Q: The target is a putative cold-shock DNA-binding domain protein from Bombilactobacillus; the sequence may be only one domain of it. The binder is a nanobody, and residue numbers run sequentially along each chain.
Target sequence: MITGVVDWFNDRKGYGQIITDVTNESIFVYQTAIQTTKQHRTLAAGQKVQFQIAPGFKGLQAVNVSSMDK
Starting design: QVQLQESGGGLVQTGGSLRLSCKASGRWSSIHRVAWSRQAPGKQREFVASIWFDGGITYYSGSVKGRFTVSRDNAKETVYLQMNDLKPEDSAVYYCAAKVRPPGSSEYDFTTYWGRGTQVTVSS

Predicted complex (target, then binder):
């Protein structure tokens, strides 16, 4: 598992970017990759997350994204 | 289009303090986030701290949390890194970088600008 922080997320378009803690690199995150029991899958700027990196349609993306804020 | 200039580095004893400044020229109101990074010789650049301009949220690496504070001064168009309780392992060149929103365009099209860096040396 990799940790990082959400840079931005666009609810209308269903994607955003996460900044990885170690390298400070940006990686895309799609709404469908967010692990939650809620109907509304979203992220907020500054939210701490854990995730994995996988190949995606436009290159590497974050998958299995969950909050670390509690 | 945005120029960043770091200052405030120098030589300091273990346990000492320094405040770094990152002065931005141009398009301050379009900055989304500023981050501090550092690079010691022979090591990869590592994240130190960030501040998001919308809401003022801050985020710190585990190695500096509780010792460093990032802040900004809108009137001076400057971001600061207050570094307290400095240790020899904090010695590095410190860089600021800004993610900037292009004028009137997509929120996905950020441009990143980097400063030239300022040296911090912490002696034992």
């Amino acid at each position: 598992m990799i940790t990082g922080v959400v840079d931005w997320f666009n609810d209308r378009k269903g994607y955003g970017q996460i900044i990885t803690d170690v390298t400070n690199e940006s990686i895309f995150v799609y709404q469908t990759a967010i692990q939650t029991t809620k109907q509304h899958r979203t992220l907020a700027a500054g939210q701490k997350v854990q995730f994995q990196i996988a190949p995606g349609f436009k290159g590497l993306q974050a998958v299995n994204v969950s909050s670390m804020d509690k | 289009q945005v120029q960043l200039q770091e200052s405030g580095g120098g030589l300091v004893q273990t346990g000492g303090s320094l405040r770094l400044s990152c002065k931005a020229s141009g398009r301050w109101s379009s900055i989304h986030r500023v981050a501090w990074s550092r690079q010691a010789p022979g090591k990869q650049r590592e994240f130190v701290a960030s501040i998001w301009f919308d809401g003022g949220i801050t985020y710190y690496s585990g190695s500096v949390k509780g010792r460093f504070t990032v802040s900004r001064d809108n009137a001076k168009e400057t971001v600061y890194l207050q570094m307290n309780d400095l240790k020899p392992e904090d010695s590095a060149v410190y860089y600021c970088a800004a993610k900037v929103r292009p004028p009137g365009s997509s929120e996905y099209d950020f441009t990143t600008y980097w400063g030239r860096g300022t040296q911090v040396t912490v002696s034992s």
How does the starting design sit on the target?

A: Its modelled interface gathers around the target's D7. The binder's R33, in CDR1, and K99, in CDR3, both form salt bridges with D7, while H32 and W52 hydrogen-bond to it. K99 also bonds to S26. W52 packs on V5, A45 and G46, and Y59, also in CDR2, reaches V5, D21 and K48. The framework residue F47 rests on N24, and two CDR3 aromatics, Y108 and F110, lie against the target's W8. The structures and the outcomes discussed here are all computed: each effect is a structure prediction model's judgement of the interface, and no experiment has confirmed any of them.

Q: Start with K99L in CDR3. Would this mutant bind the target better or worse than the working design, which for now is the starting one?

A: Better, and by a large margin, according to the prediction. K99 gives up its salt bridge with D7 and its bond to S26, and L99 packs on I19 and N24 instead. The whole pose shifts. R33 leaves D7 for a salt bridge with D21, its side chain bonds to the backbone of T20, and its own backbone bonds to N24. H32 and W52 lose their bonds to the backbone of D7. A likely reason is that an uncharged, greasy side chain suits I19 better than a lysine would. L99 joins the working design.

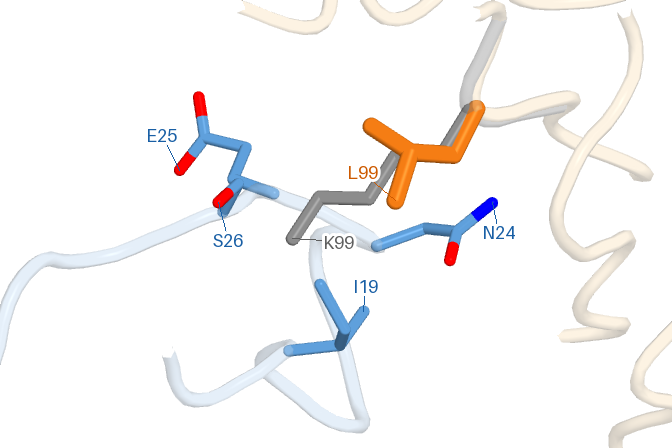
Close-up of K99L, with the old side chain in gray, the new one in orange and target residues I19, N24, E25 and S26 in blue; the old binder is laid onto the new pose. Throughout, dashed lines are the polar contacts of just the one model drawn; the discussion ignores those that don't recur across predictions.

Q: Next, R33T in CDR1 together with A98L in CDR3. Does binding to the target drop?

A: Yes, sharply, in the model's estimate. R33 packs on I19, pairs with D21 and bonds to T20 and N24, while A98 only grazes N24. With both substitutions, the model can't settle on a trustworthy placement. Threonine has no charge to offer D21, which may be part of the trouble, but the pair doesn't show which substitution does the harm. The working design stays as it is.

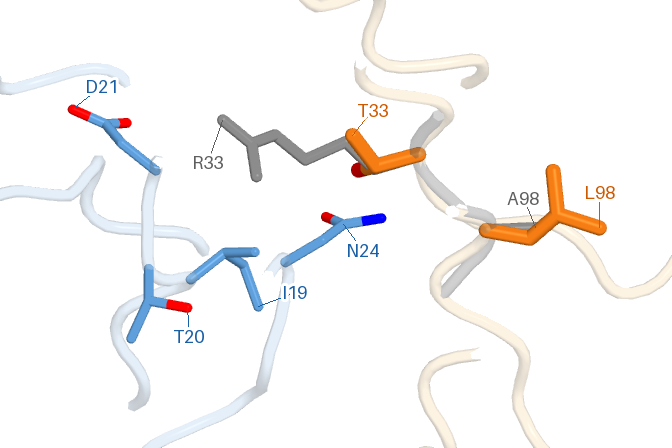
Close-up of R33T and A98L with target residues I19, T20, D21 and N24, the variant laid onto the earlier design's pose.

Q: What is the impact of D54K, in CDR2, on binding strength?

A: Predicted binding strength is essentially unaffected. Neither D54 nor K54 keeps a steady contact with the target, so even a reversal of charge has little to act on. The substitution isn't carried forward.

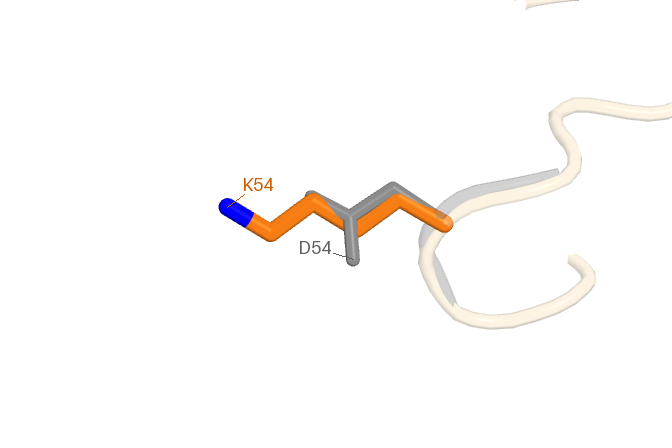
Close-up of D54K, with no target residue close enough to be drawn.

Q: Now R33F in CDR1 with A98T in CDR3. Better or worse than the working design?

A: Much worse, by the prediction. Phenylalanine is large enough to pack but can't replace arginine's charge opposite D21, and the model loses confidence in how the nanobody docks. A98 has only a slight contact with N24 to lose, yet its share of the damage can't be separated out. The working design keeps R33 and A98.

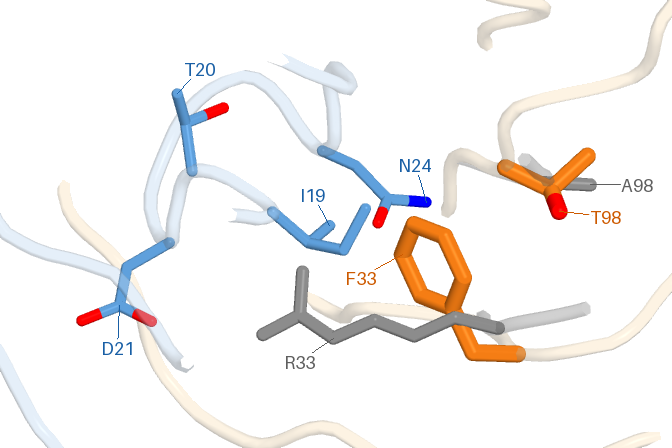
Close-up of R33F and A98T with target residues I19, T20, D21 and N24, the variant laid onto the earlier design's pose.

Q: Take D54K in CDR2 again, now joined by L99K in CDR3. Does binding drop?

A: Yes, the model expects a large drop. K99 returns to its salt bridge with D7 and its bond to S26, and the pose swings back. R33 pairs with D7 again, losing D21 and its bonds to the backbone of T20 and, through its own backbone, to N24. H32 recovers its bond to the backbone of D7, and F47 packs on N24. Since D54K alone is predicted to be neutral, L99K is the likelier cause. Leucine stays at 99.

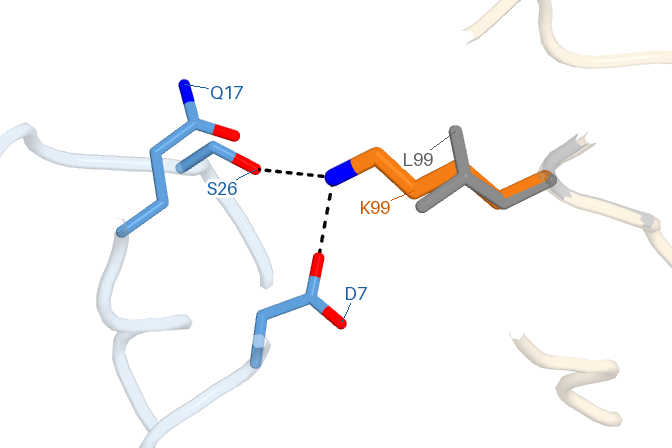
Close-up of L99K with target residues D7, Q17 and S26, the old binder laid onto the new pose.

Q: What do L99V and E107R, both in CDR3, do to binding strength together?

A: Predicted binding strength falls steeply. L99 packs on I19 and N24, whereas E107 has no steady contact. The mutant gets no dependable pose, so there are no new contacts to read. Valine is greasy but shorter than leucine, and may fill the space less well; the charge reversal at 107 could equally be to blame. Neither substitution is kept.

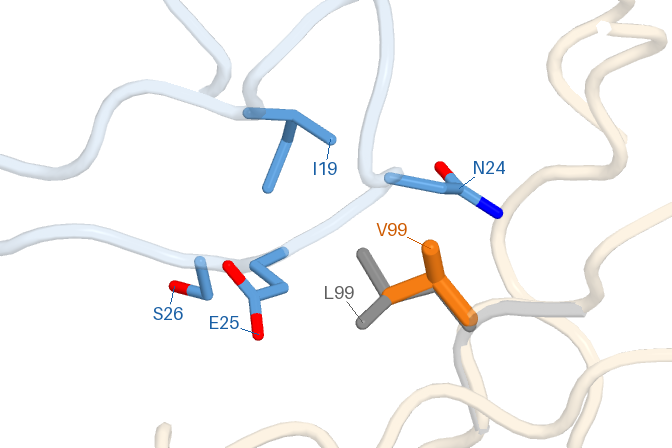
Close-up of L99V with target residues I19, N24, E25 and S26, the variant laid onto the earlier design's pose.

Q: Consider A97N alone, in CDR3. Is this mutant better or worse?

A: Far worse, as modelled. A97 uses its backbone to hydrogen-bond with N24, and that contact is no longer reliably placed once asparagine is there. The bond doesn't depend on alanine's side chain, so the likelier problem is that a bulkier, polar group fits poorly here. A97 remains.

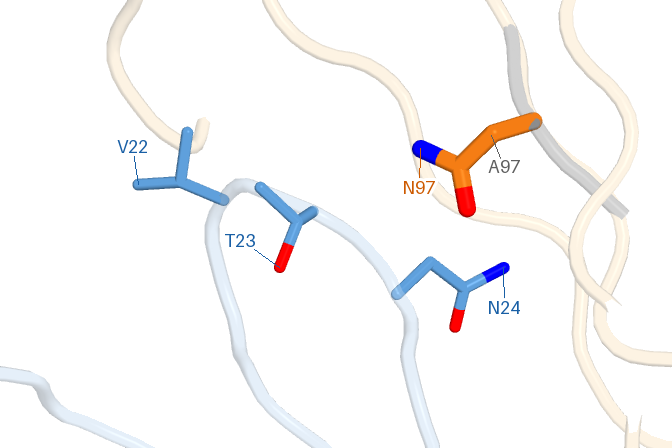
Close-up of A97N with target residues V22, T23 and N24, the variant laid onto the earlier design's pose.

Q: And Y108N, also in CDR3: does binding to the target drop?

A: Yes, a large drop is predicted. In the working design, Y108 packs on Q17 and bonds to it through its backbone. N108 has only slight contact with Q17 and F28, and the backbone bond is gone. R33 also loses its backbone bond to N24. E107 now packs on W8 and F110 on Q17, but these gains don't appear to compensate. Losing the backbone link to Q17 may be what hurts. Y108 stays.

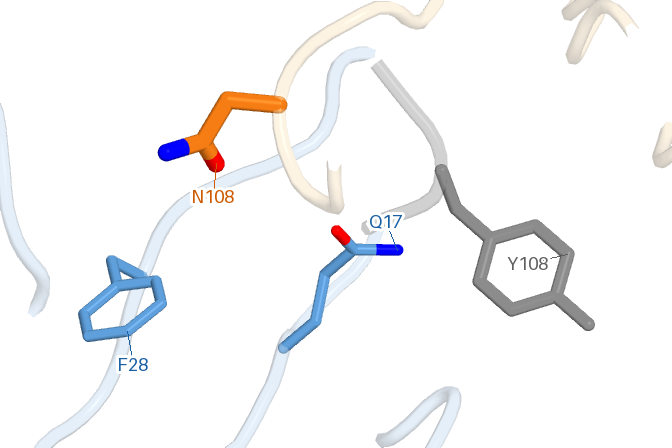
Close-up of Y108N with target residues Q17 and F28, the old binder laid onto the new pose.

Q: What is the effect of S30D in CDR1 plus P102R in CDR3?

A: Predicted binding strength increases. Neither position has a steady contact before or after, and the only listed change is that Y108 now also packs on F28. The contacts don't really explain the gain, nor do they show which substitution matters. Both D30 and R102 enter the working design.

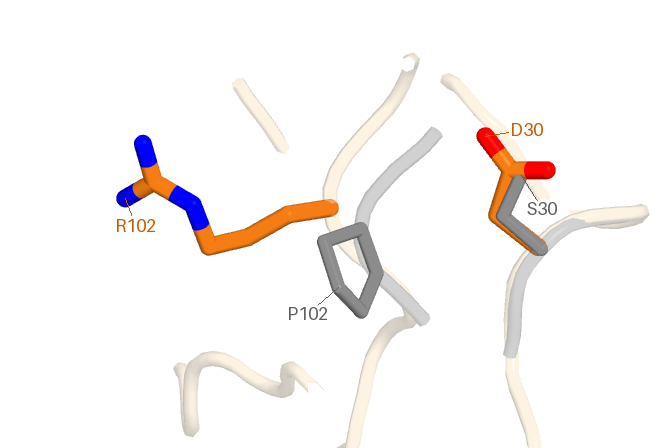
Close-up of S30D and P102R, with no target residue close enough to be drawn.

Q: Try Y59S in CDR2 with Y108R in CDR3. Better or worse than the working design?

A: Worse, the model suggests. Y59 packs on V5, G46 and K48 and bonds to the backbone of G46; S59 is left with a faint contact to K48. R108 keeps its packing on W8 and its backbone bond to Q17, but no longer packs on Q17 or F28. L99 gains contact with S26. Serine is simply too small to cover what tyrosine covers, a plausible cause, though the two effects aren't separated. Both tyrosines stay.

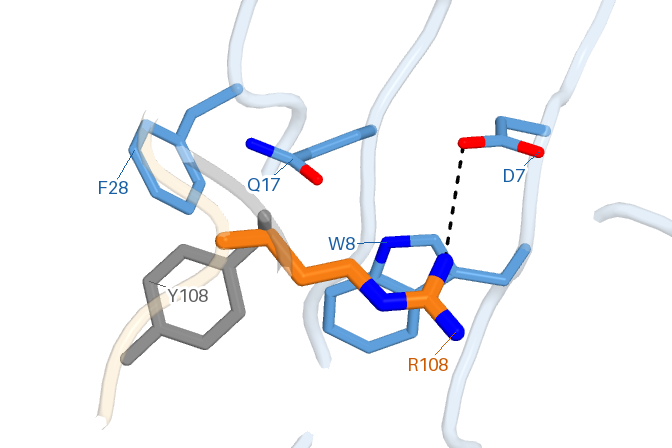
Close-up of Y108R with target residues D7, W8, Q17 and F28.

Q: F110V in CDR3, on its own: does binding drop?

A: Yes, by a lot, in the prediction. F110 itself makes only light contact with D7, Q17 and S26, and V110 keeps just a trace at S26. The wider changes are more telling: R33 loses its backbone bond to N24, A35 its packing on N24, and F47 its packing on V22, while A97 gains packing on N24. Perhaps the large aromatic ring helps hold the neighboring residues in place. F110 is retained.

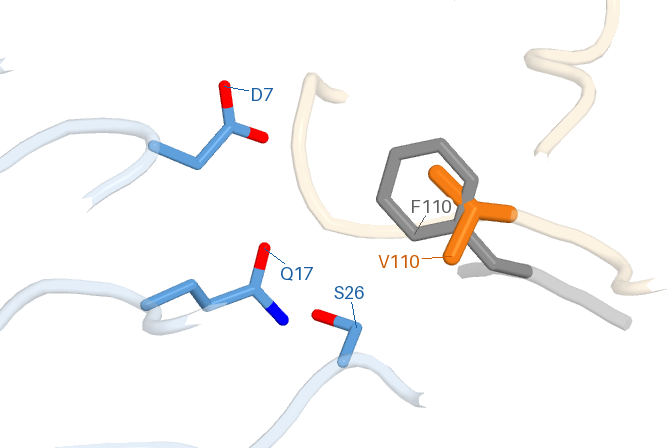
Close-up of F110V with target residues D7, Q17 and S26.

Q: What happens to binding strength with R33F in CDR1 and F110L in CDR3?

A: It is predicted to decrease greatly, with no convincing pose to examine. R33F removes the charge that faces D21, and F110L swaps an aromatic ring for a smaller side chain. Either loss could contribute, and this mutant doesn't apportion them. The working design is unchanged.

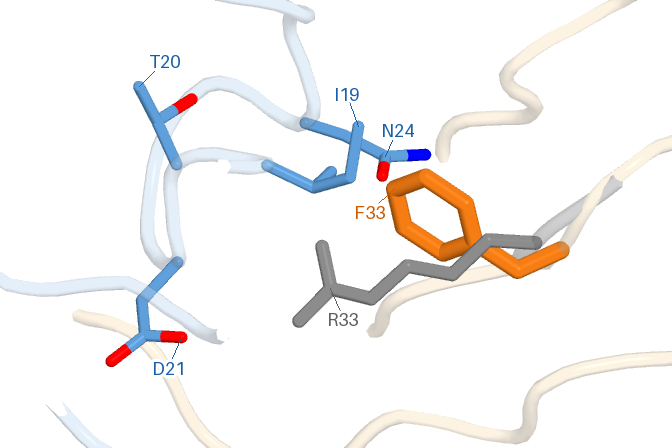
Close-up of R33F with target residues I19, T20, D21 and N24, the variant laid onto the earlier design's pose.

Q: Does R33Y in CDR1, with Y108Q in CDR3, come out better or worse?

A: Much worse, on the model's reckoning. Tyrosine can pack and hydrogen-bond, but it lacks arginine's positive charge for D21. Q108 replaces a ring that packs on W8, Q17 and F28. The docking is again too uncertain to read new contacts, and the blame can't be divided. R33 and Y108 stay.

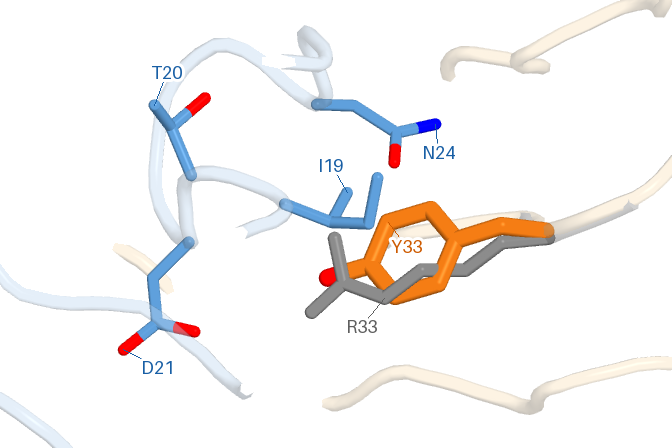
Close-up of R33Y with target residues I19, T20, D21 and N24, the variant laid onto the earlier design's pose.

Q: Now A97Q and T112E, both in CDR3. Does binding to the target drop?

A: Yes, heavily, according to the prediction. Both positions touch N24: A97 through a backbone bond, T112 by packing and by a side-chain bond to N24's backbone. The replacements are both longer, and crowding around N24 is a reasonable guess, but the model offers no firm interface to check it against. Neither is adopted.

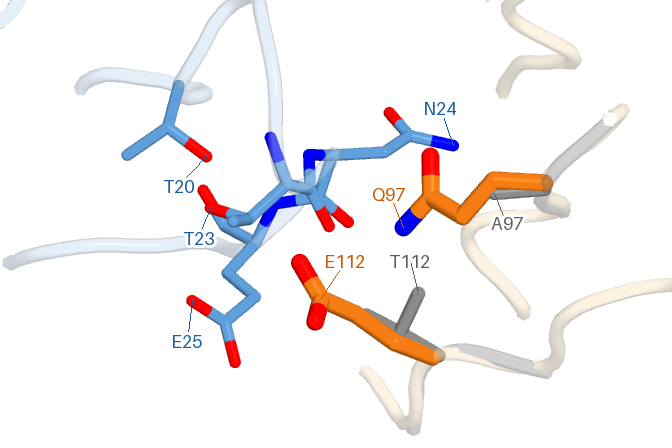
Close-up of T112E and A97Q with target residues T20, T23, N24 and E25, the variant laid onto the earlier design's pose.

Q: What about A35Q in CDR1 with T112Q in CDR3?

A: Predicted binding strength decreases, again by a large amount. A35 packs on N24 alongside T112, and glutamine is bulkier than either residue. Poor fit is the simplest inference, though the pose is unreliable and the two substitutions arrive together. A35 and T112 remain.

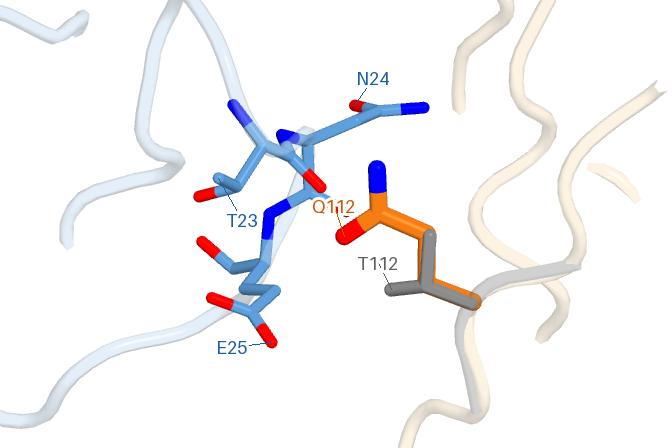
Close-up of T112Q with target residues T23, N24 and E25, the variant laid onto the earlier design's pose.

Q: Would W52I in CDR2, combined with Y108L in CDR3, be better or worse than the working design?

A: Far worse, the model predicts. W52 packs on V5, D7 and I19, while I52 makes only weak contact with D7 and I19. L108 still packs on W8, Q17 and F28 but loses the backbone bond to Q17, and R33's backbone bond to N24 disappears too. Isoleucine's smaller surface may explain part of the fall; position 108 may explain the rest. Neither substitution is kept.

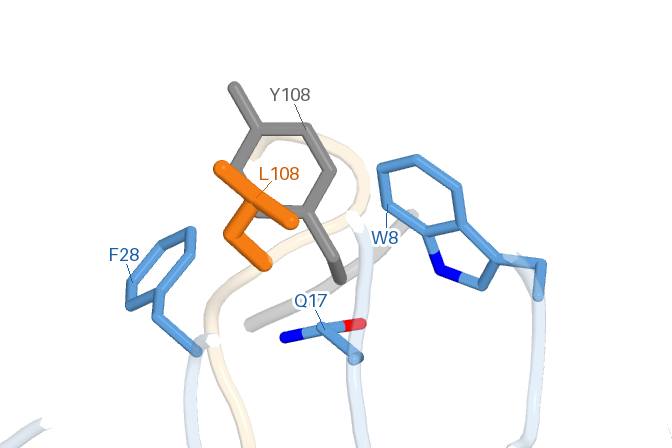
Close-up of Y108L with target residues W8, Q17 and F28.

Q: Consider F53G in CDR2 and Y108G in CDR3. Does binding drop?

A: No, it is predicted to climb. F53 has no steady contact, and neither does G53. G108 gives up the packing on W8, Q17 and F28 yet keeps the backbone bond to Q17. W52 lets go of V5 and I19, but hydrogen-bonds to D7 and packs on A45 and G46. The improved W52 contacts may help, but nothing shows which glycine brings them about. Both glycines are carried forward.

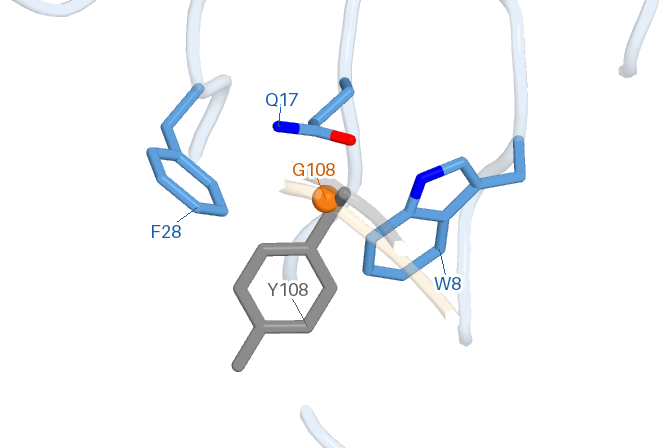
Close-up of Y108G with target residues W8, Q17 and F28.

Q: Which design stands as the best overall, and how does it compare with the start?

A: It is the working design with both glycines, which carries S30D, F53G, K99L, P102R and Y108G. It is predicted to bind far better than the starting design, with a confidently modelled interface.
Best design: QVQLQESGGGLVQTGGSLRLSCKASGRWSDIHRVAWSRQAPGKQREFVASIWGDGGITYYSGSVKGRFTVSRDNAKETVYLQMNDLKPEDSAVYYCAALVRRPGSSEGDFTTYWGRGTQVTVSS

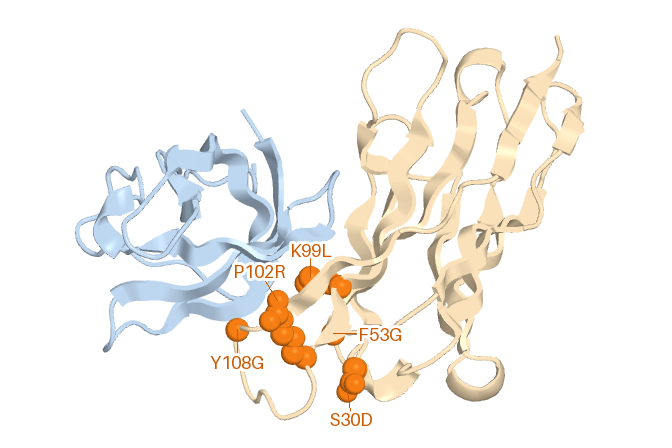
The whole final complex, with the target in pale blue, the binder in pale orange and the side chains that differ from the start as orange spheres.

Q: What, then, does this target want from a binder?

A: The predictions favor an arginine at 33, where it pairs with D21, packs on I19 and bonds to T20 and N24. Threonine, phenylalanine and tyrosine all fail there, though always alongside another substitution. At 99 they favor leucine against I19 and N24: lysine draws the pose back toward D7, and valine fails in a pair that leaves its own effect unclear.

Around N24, small residues look best. A97N fails by itself, and longer side chains at 35, 97 and 112 fail in pairs. T112 also supplies a bond to N24's backbone.

Large aromatics seem worth keeping at 52, against D7, A45 and G46, and at 59, against V5, G46 and K48, although each was replaced only in a pair. F110 has firmer support, since valine alone is predicted to be very costly despite the light direct contact.

Position 108 resists a simple rule. Asparagine alone does badly, yet glycine is accepted alongside F53G, so a ring isn't essential. Keeping the backbone bond to Q17 looks sensible, but doesn't guarantee a gain.

Away from the contacts there is more freedom: D54K changes little, and S30D with P102R helps for reasons the contacts don't reveal. Above all, the predictions advise against removing the charge at 33, restoring lysine at 99 or crowding N24.